Student: A histidine sits on a loop of this target, a lipoprotein from Fusobacteriales, beside strands bearing several leucines. How does a 63-residue minibinder meet that site?

The target sequence is MMKRMIILIVMGLTLSSCQLFTEAIKDNINRVEQERERKEARKKDAYAAAGNTEYEAGVELAIKDISKRSVNKRVEFGEITLLIPENTRINSKHGNIVDEKTGYGIPLLILIETDGCSNVFYYKKVREGLYYKLLYNKRDLEISKISEKIAKANGFTKTCK

The starting binder is MMKEIIEKLKKELKNASLSQLEELEDEVYEILAKNKSLTEKDVDSLIRLFFIIDRKKFFKGRQ

Modelled complex:
Amino acid sequence: MMKRMIILIVMGLTLSSCQLFTEAIKDNINRVEQERERKEARKKDAYAAAGNTEYEAGVELAIKDISKRSVNKRVEFGEITLLIPENTRINSKHGNIVDEKTGYGIPLLILIETDGCSNVFYYKKVREGLYYKLLYNKRDLEISKISEKIAKANGFTKTCK
Amino acid sequence: MMKEIIEKLKKELKNASLSQLEELEDEVYEILAKNKSLTEKDVDSLIRLFFIIDRKKFFKGRQ
């Protein structure tokens, strides 16, 4: 009787301590996550003194959504047909990908190059003197995923051949 | 050097009008499209600038 009551009290105390410990860990994780988010916002401010946080959040959501879409939309761009993610388009002036669902442009460019190739990005040689180049921010995980899917769908390679 | 050009573009971006933003965007595009000597870091910086410019244009275009 006494040993079972002591065990139950100890278990009750340890459960309460686990709940308090769990809440303290959760609060600390949330605080660290908030600080990381503020740091990322400041980094973006080094390039955009007038960045709109609503616009930035909308672009991030569009990027995440596009990364889940099939790369199945045929579009003509320059001399070739490209496959791009569904419900996107290519801005004909600059070759950036635009989400048709939201109207947001994402930081992924398709460029037409005539004078050669570098090993920095994805390339497709159409013929001598005509290359397509896929440029993106490699530090952005979601943009890298989208870029790799587009590259694979269109036969782009990381080599200049 | 690209470092100096990128810093110049960042300065011009701060108080750019809509028409200046369009000119800056075209300038960044031309560098990305035609410069064979860009390092990976240079391209990352220029693409980030292009995106920041596009964002500012979107904002000013709504006003």

Tutor: Every structure here is predicted, and every binding outcome is inferred from those models rather than measured. The binder's helix 2 surrounds that histidine, target His94, with Glu25, Asp26 and Tyr29. Its helix 3 runs from target Phe121 and Leu135 past Pro107 to Tyr55. Each trial mutates the best binder so far, called the template.

Student: What does Arg48 to Tyr do in helix 3?

Tutor: Predicted affinity is about the same, so the template stays. Arg48 has no steady partner here. The tyrosine lies against target Arg38 and hydrogen-bonds to its backbone in a shifted pose, with no evident net benefit.

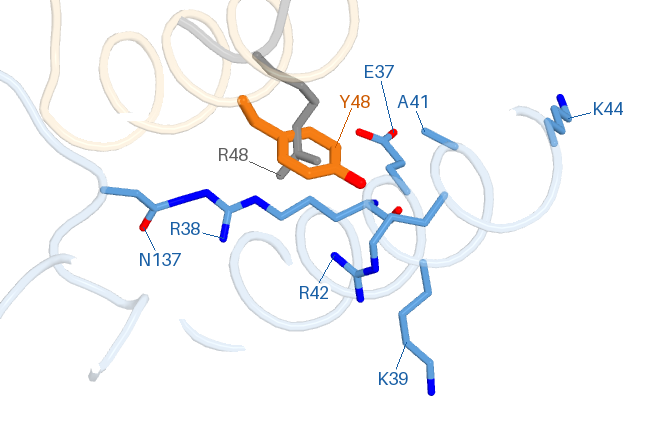
Arg48 to Tyr near target Arg38, with the old side chain gray, the new one orange and target residues blue. Only one of the repeated predictions is pictured each time, with dashes for its possible hydrogen bonds; the text follows the consensus of the predictions, so the two can differ.

Student: And Asp26 to Gln with Arg55 to Asp?

Tutor: The predicted effect is negative. Binder Asp26 forms a salt bridge with target Lys93 and a hydrogen bond with His94, while binder Arg55 pairs with target Glu56. The variant cannot be placed reliably, but removing one complementary charge and reversing another is a plausible cause.

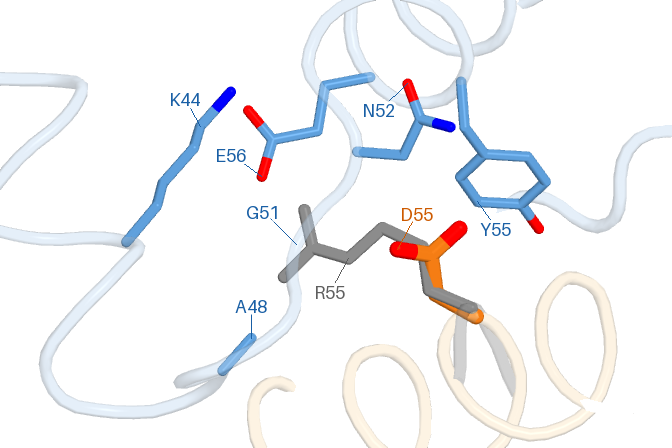
Arg55 to Asp near target Tyr55 and Glu56, with the variant laid onto the template's pose.

Student: What about Phe58 to Val, near the end of helix 3?

Tutor: The modelled interaction hardly changes in strength, and the template stands. Phenylalanine touches target Tyr55 and Tyr104, whereas valine keeps only Tyr55 as the pose shifts. The large ring seems dispensable in this design.

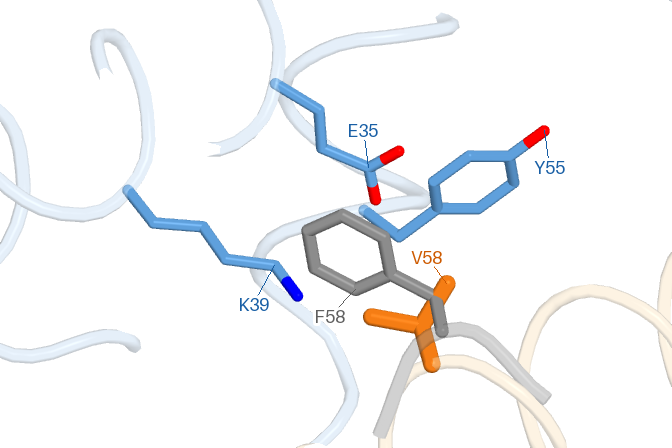
Phe58 to Val near target Tyr55, with the old binder laid onto the new pose.

Student: How does Ala33 to Gln fare in helix 2?

Tutor: It is expected to enhance affinity and becomes the template. Alanine only grazes target Leu111 and Glu113, but the longer glutamine hydrogen-bonds to the backbone of target Ile112. That reach probably helps, as may a new salt bridge between binder Asp44 and target Arg139.

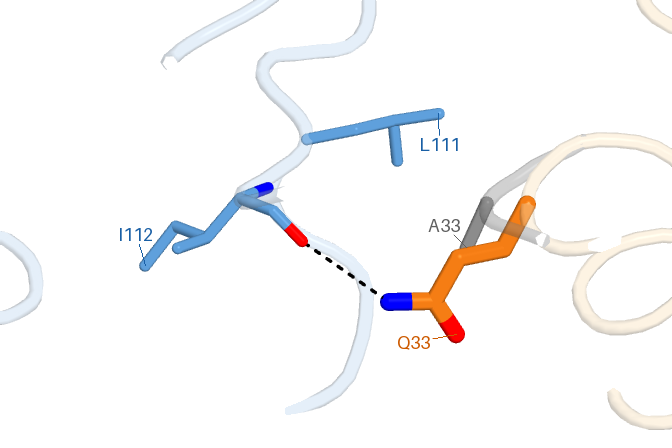
Ala33 to Gln beside target Leu111 and Ile112.

Student: What follows from Phe51 to Ala with Phe59 to Val?

Tutor: A predicted gain, and both carry forward. Binder Phe51 rests on target Gly105, Ile106 and Pro107. In a shifted pose, alanine touches target Val59, Gly105 and Ile106, and its backbone hydrogen-bonds to that of Gly105. The smaller side chain may let helix 3 approach this loop more closely. Binder position 59 goes from marginal contact to no steady contact, though its contribution cannot be separated.

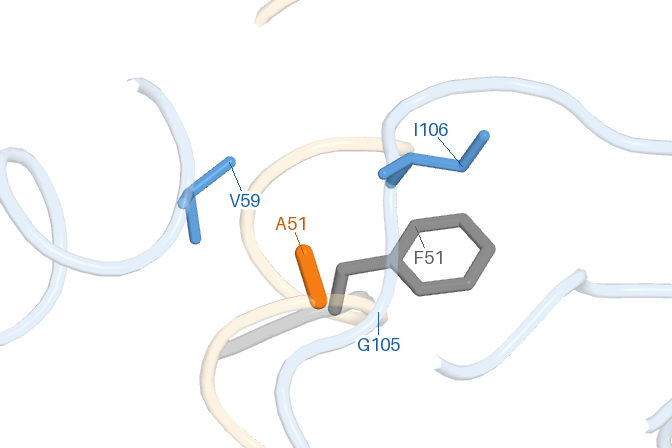
Phe51 to Ala near target Val59, Gly105 and Ile106, with the old binder laid onto the new pose.

Student: Suppose helix 3 takes Ser45 to Asp, Arg48 to Asn and Asp54 to Thr?

Tutor: The modelled interaction gets much weaker. In this template, binder Arg48 forms salt bridges with target Glu60 and Asp140 and leans on Pro107; asparagine offers only a hydrogen bond to target Asn137. Binder Thr54 loses the aspartate's hydrogen bond to target Asn96. The previously idle position 45 gains a salt bridge to target Arg139, apparently too little to compensate.

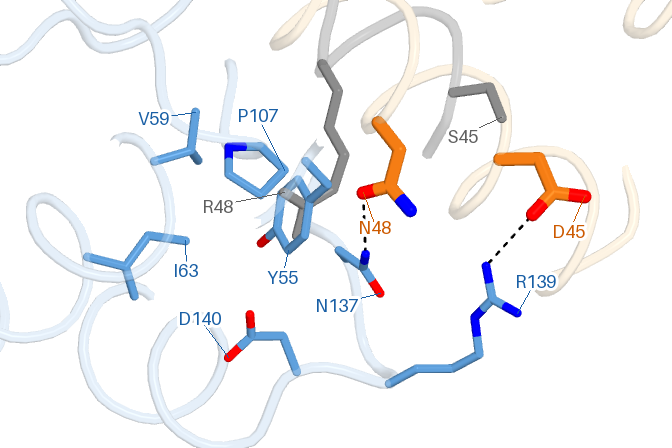
Arg48 to Asn and Ser45 to Asp near target Pro107, Asn137, Arg139 and Asp140.

Student: And Glu25 to Asn with Tyr29 to Arg, in helix 2?

Tutor: That is a large predicted loss. Both positions still touch target His94, but arginine gives up the tyrosine's contact with target Leu111, and the pose moves. A flexible, charged chain may cover that leucine poorly, although either mutation could contribute.

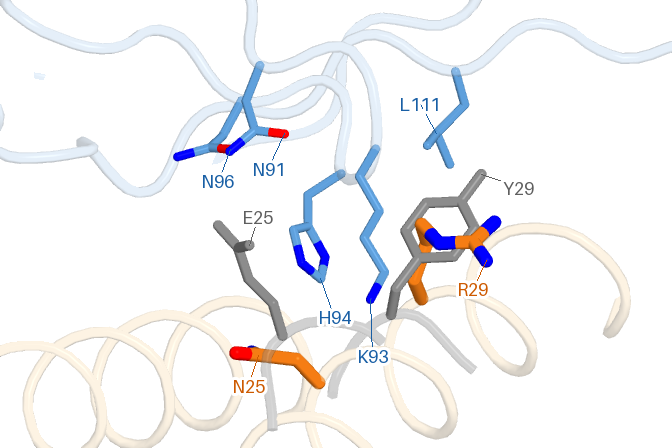
Tyr29 to Arg and Glu25 to Asn near target Lys93, His94 and Leu111.

Student: What happens with Arg55 to Trp and Lys56 to Val?

Tutor: They are expected to reduce affinity sharply. Binder Arg55 hydrogen-bonds to the backbone of target Thr102 and, through its own backbone, to Gly103. Tryptophan keeps contact with target Tyr55 and Tyr104 but makes neither bond, while valine loses the lysine's contact with target Tyr55. Those losses may explain why the binder adopts a different pose.

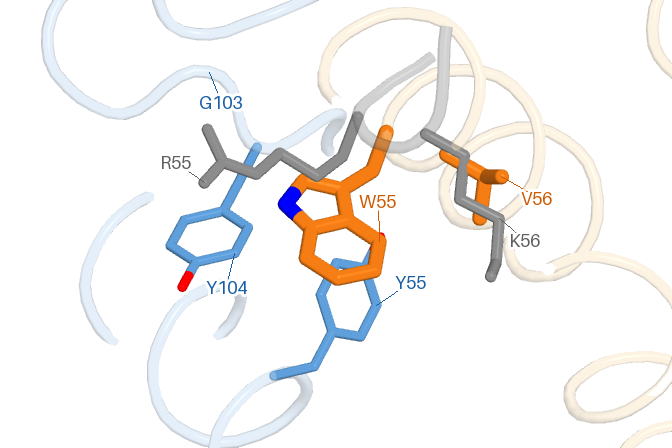
Arg55 to Trp and Lys56 to Val near target Tyr55, Gly103 and Tyr104, with the old binder laid onto the new pose.

Student: What about Arg48 to Asn alone?

Tutor: The predicted effect is strongly negative, so this mutation could account for the earlier triple's result. Again, salt bridges to target Glu60 and Asp140 give way to a hydrogen bond with Asn137. Tyrosine was probably tolerated here because the arginine had no steady partners in the starting pose.

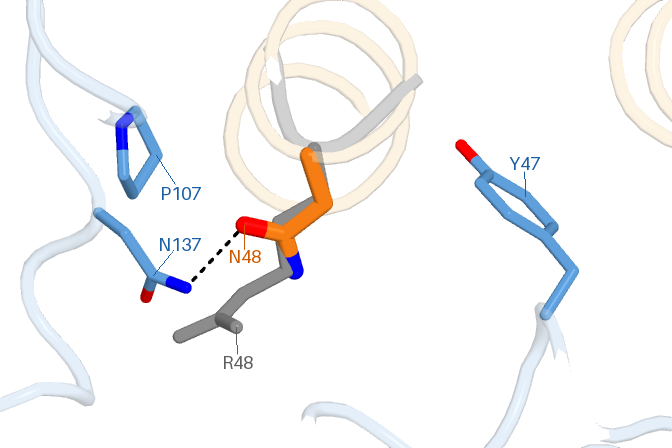
Arg48 to Asn near target Pro107 and Asn137, with the old binder laid onto the new pose.

Student: And Tyr29 to Phe with Arg48 to Ser?

Tutor: This pair brings a large predicted loss. Phenylalanine preserves the contacts with target His94 and Leu111, whereas serine, like asparagine, trades the arginine's salt bridges for a bond to target Asn137. Lost length and charge at binder position 48 are the likelier cause.

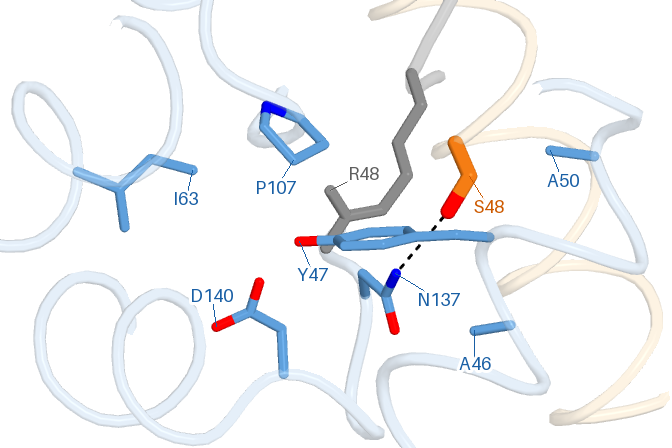
Arg48 to Ser near target Pro107, Asn137 and Asp140.

Student: How do Ala51 to His and Ile52 to Tyr turn out?

Tutor: The modelled interaction gets weaker. Histidine touches target Pro107 but loses the alanine's contacts, including the backbone bond to target Gly105. Tyrosine finds no steady partner where isoleucine met target Tyr55. This fits a preference for a small residue at binder position 51, without isolating it.

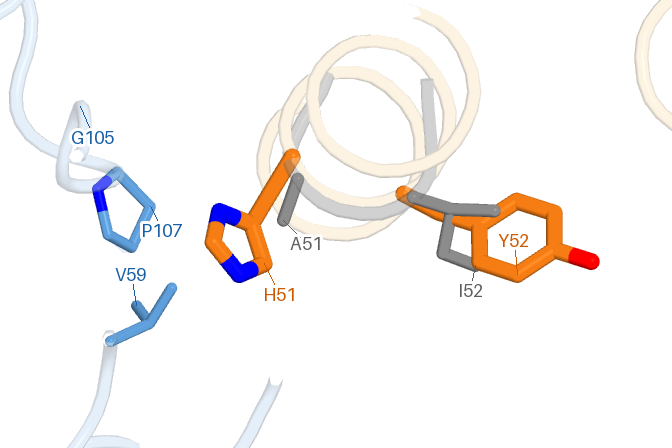
Ala51 to His and Ile52 to Tyr near target Val59, Gly105 and Pro107, with the old binder laid onto the new pose.

Student: What of Tyr29 to His, Glu40 to Tyr and Asp54 to Met?

Tutor: Together they are expected to reduce affinity. Histidine adds a hydrogen bond to the backbone of target His94. However, binder Tyr40 exchanges a salt bridge with target Arg139 for contact with Val120 and Lys138, and binder Met54 lies along target Gly105 to Pro107 without the bond to Asn96. With the whole pose different, the cause is hard to assign.

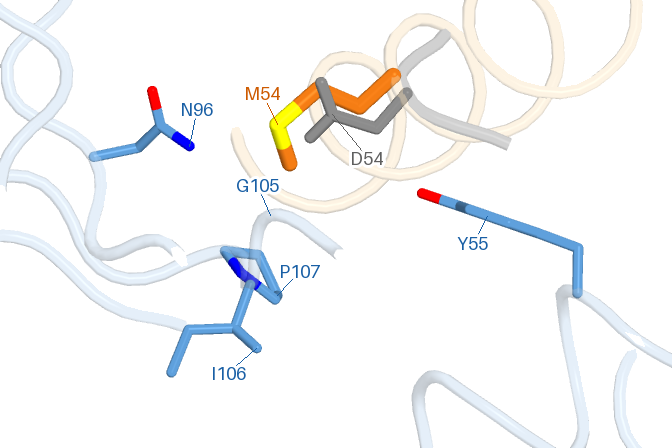
Asp54 to Met near target Asn96, Gly105 and Pro107, with the old binder laid onto the new pose.

Student: And Leu13 to Gln, Tyr29 to His and Asp54 to Thr?

Tutor: The predicted effect is positive, and all three enter the template. Binder His29 keeps the ring contacts with target His94 and Leu111 and adds the bond to the His94 backbone. Binder position 13, in helix 1, has no steady contact either way, and Thr54 merely brushes target Asn96 and Gly105. Histidine is the likeliest contributor, but the pose also shifts: binder Lys36 gains a salt bridge to target Glu113, while binder Arg48 loses its bridge to target Glu60.

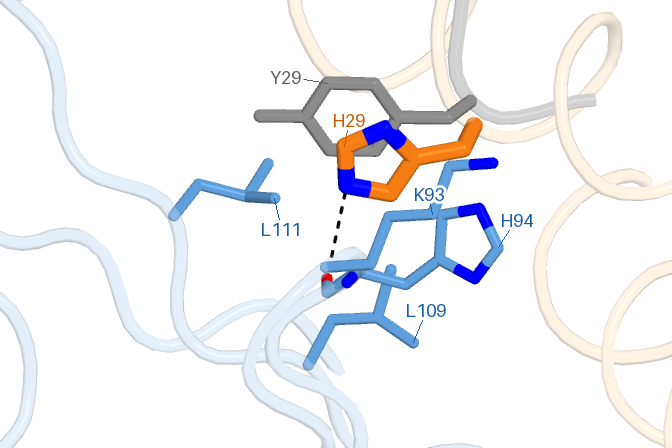
Tyr29 to His beside target His94, Leu109 and Leu111.

Student: What does His29 to Thr do?

Tutor: It makes the modelled interaction much weaker. Threonine still touches target His94 but loses both the backbone bond and target Leu111. Since this mutation comes alone, it suggests that the position needs a ring's reach across both residues.

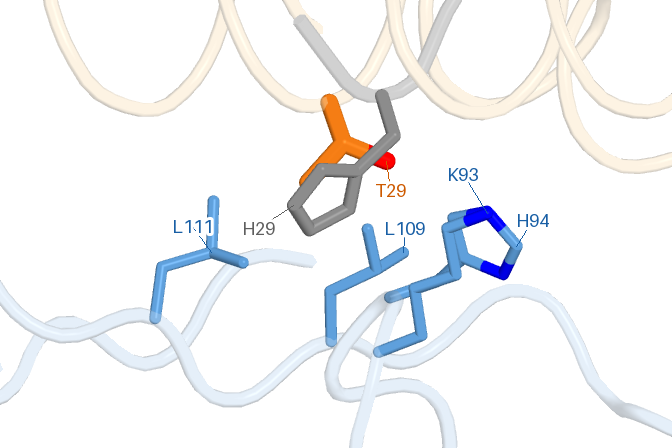
His29 to Thr beside target His94, Leu109 and Leu111.

Student: And Ile47 to Tyr, in the middle of helix 3?

Tutor: A large predicted loss follows. Isoleucine nestles among target Pro107, Leu108, Leu109, Leu135, Tyr136 and Asn137. No dependable pose emerges for the variant, so I can only infer that this largely hydrophobic patch cannot accommodate a bigger ring with a polar tip.

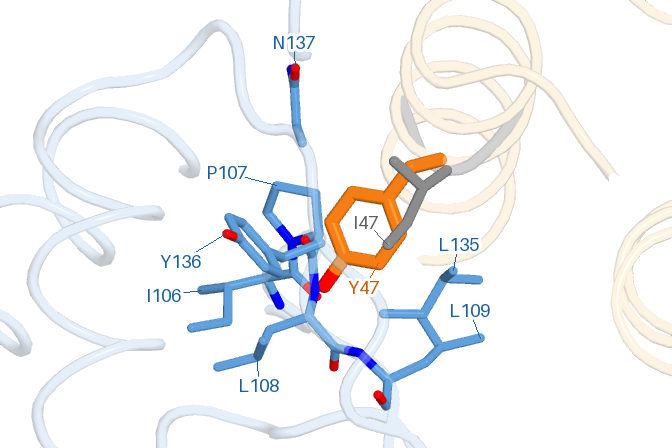
Ile47 to Tyr among target Pro107, Leu109, Leu135 and Tyr136, with the variant laid onto the template's pose.

Student: How about Lys14 to Tyr, Phe50 to Asn and Arg55 to Ile?

Tutor: Their predicted effect is negative. Binder Phe50 lies against target His94, Asn96 and Leu109, while asparagine scarcely reaches the latter two. Binder Ile55 keeps contact with target Val59 and Tyr104 but loses a salt bridge to Glu56. Binder position 14, previously free, just skims target Asn52. The lost ring, the lost salt bridge or both may be responsible.

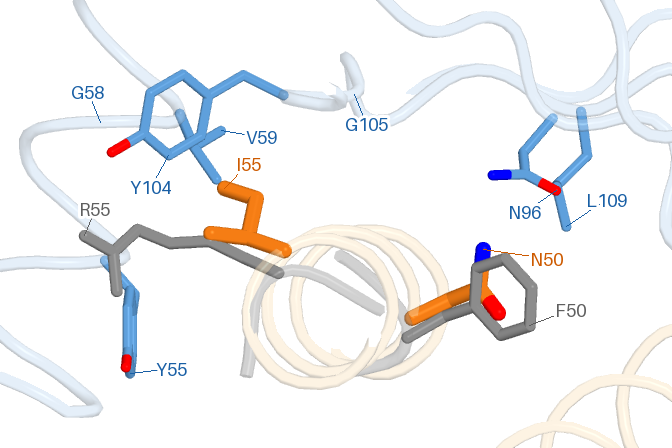
Arg55 to Ile and Phe50 to Asn near target Val59, Asn96, Tyr104 and Leu109.

Student: What comes of Asp44 to Ser with Phe58 to His?

Tutor: The modelled interaction gets stronger, and both are kept. Serine retains the aspartate's contact with target Asn137 and its bond to the Lys138 backbone. It leaves target Arg139, which now pairs with binder Glu40. Histidine stays against target Gly103 and Tyr104, as phenylalanine did, and adds a hydrogen bond to the Thr102 backbone. Either mutation could supply the gain.

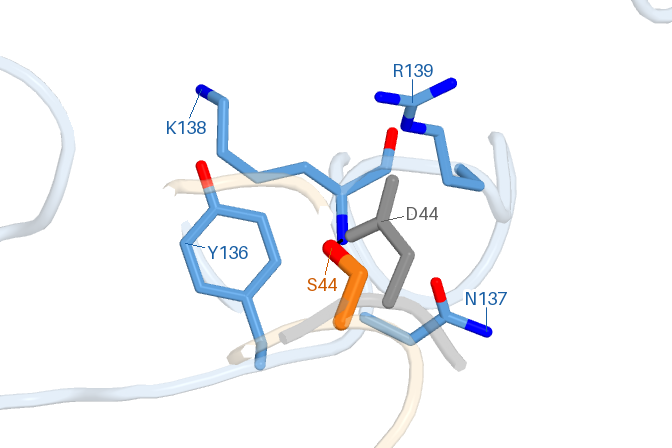
Asp44 to Ser beside target Asn137, Lys138 and Arg139.

Student: Which design is best overall?

Tutor: That one, with a large predicted gain over the start and a confidently modelled interface. It carries Gln13, His29, Gln33, Ser44, Ala51, Thr54, His58 and Val59.

Its sequence is MMKEIIEKLKKEQKNASLSQLEELEDEVHEILQKNKSLTEKDVSSLIRLFAIITRKKHVKGRQ

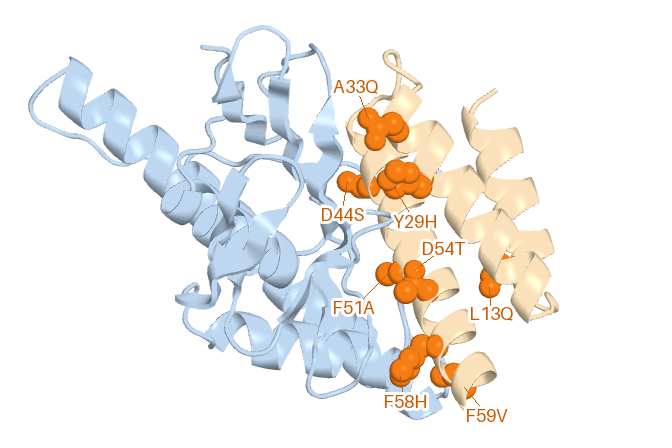
The whole final complex, with the target pale blue, the binder pale orange and side chains that differ from the start as orange spheres.

Student: So what does this target want from a binder?

Tutor: The predictions favor a snug hydrophobic centre bordered by hydrogen bonds to the target's backbone. At the centre, they favor the binder's branched Ile47 against target Leu109 and Leu135, probably with an aromatic Phe50 and a small Ala51 beside it.

On helix 2, they favor a ring at position 29 that spans target His94 and Leu111, with histidine also bonding to the backbone, and a glutamine at 33 that reaches the backbone of target Ile112. Binder Ser44 and His58 make similar bonds, though their benefit is seen only jointly. Charge appears useful at binder Asp26, opposite target Lys93, and long arginines seem to suit positions 48 and 55, even as their partners change with the pose.

The predictions disfavor tyrosine at binder position 47, threonine at 29 and short polar residues at 48. Less certainly, because those mutations come in groups, they also argue against adding bulk at 51 or replacing Asp26, Phe50 or Arg55.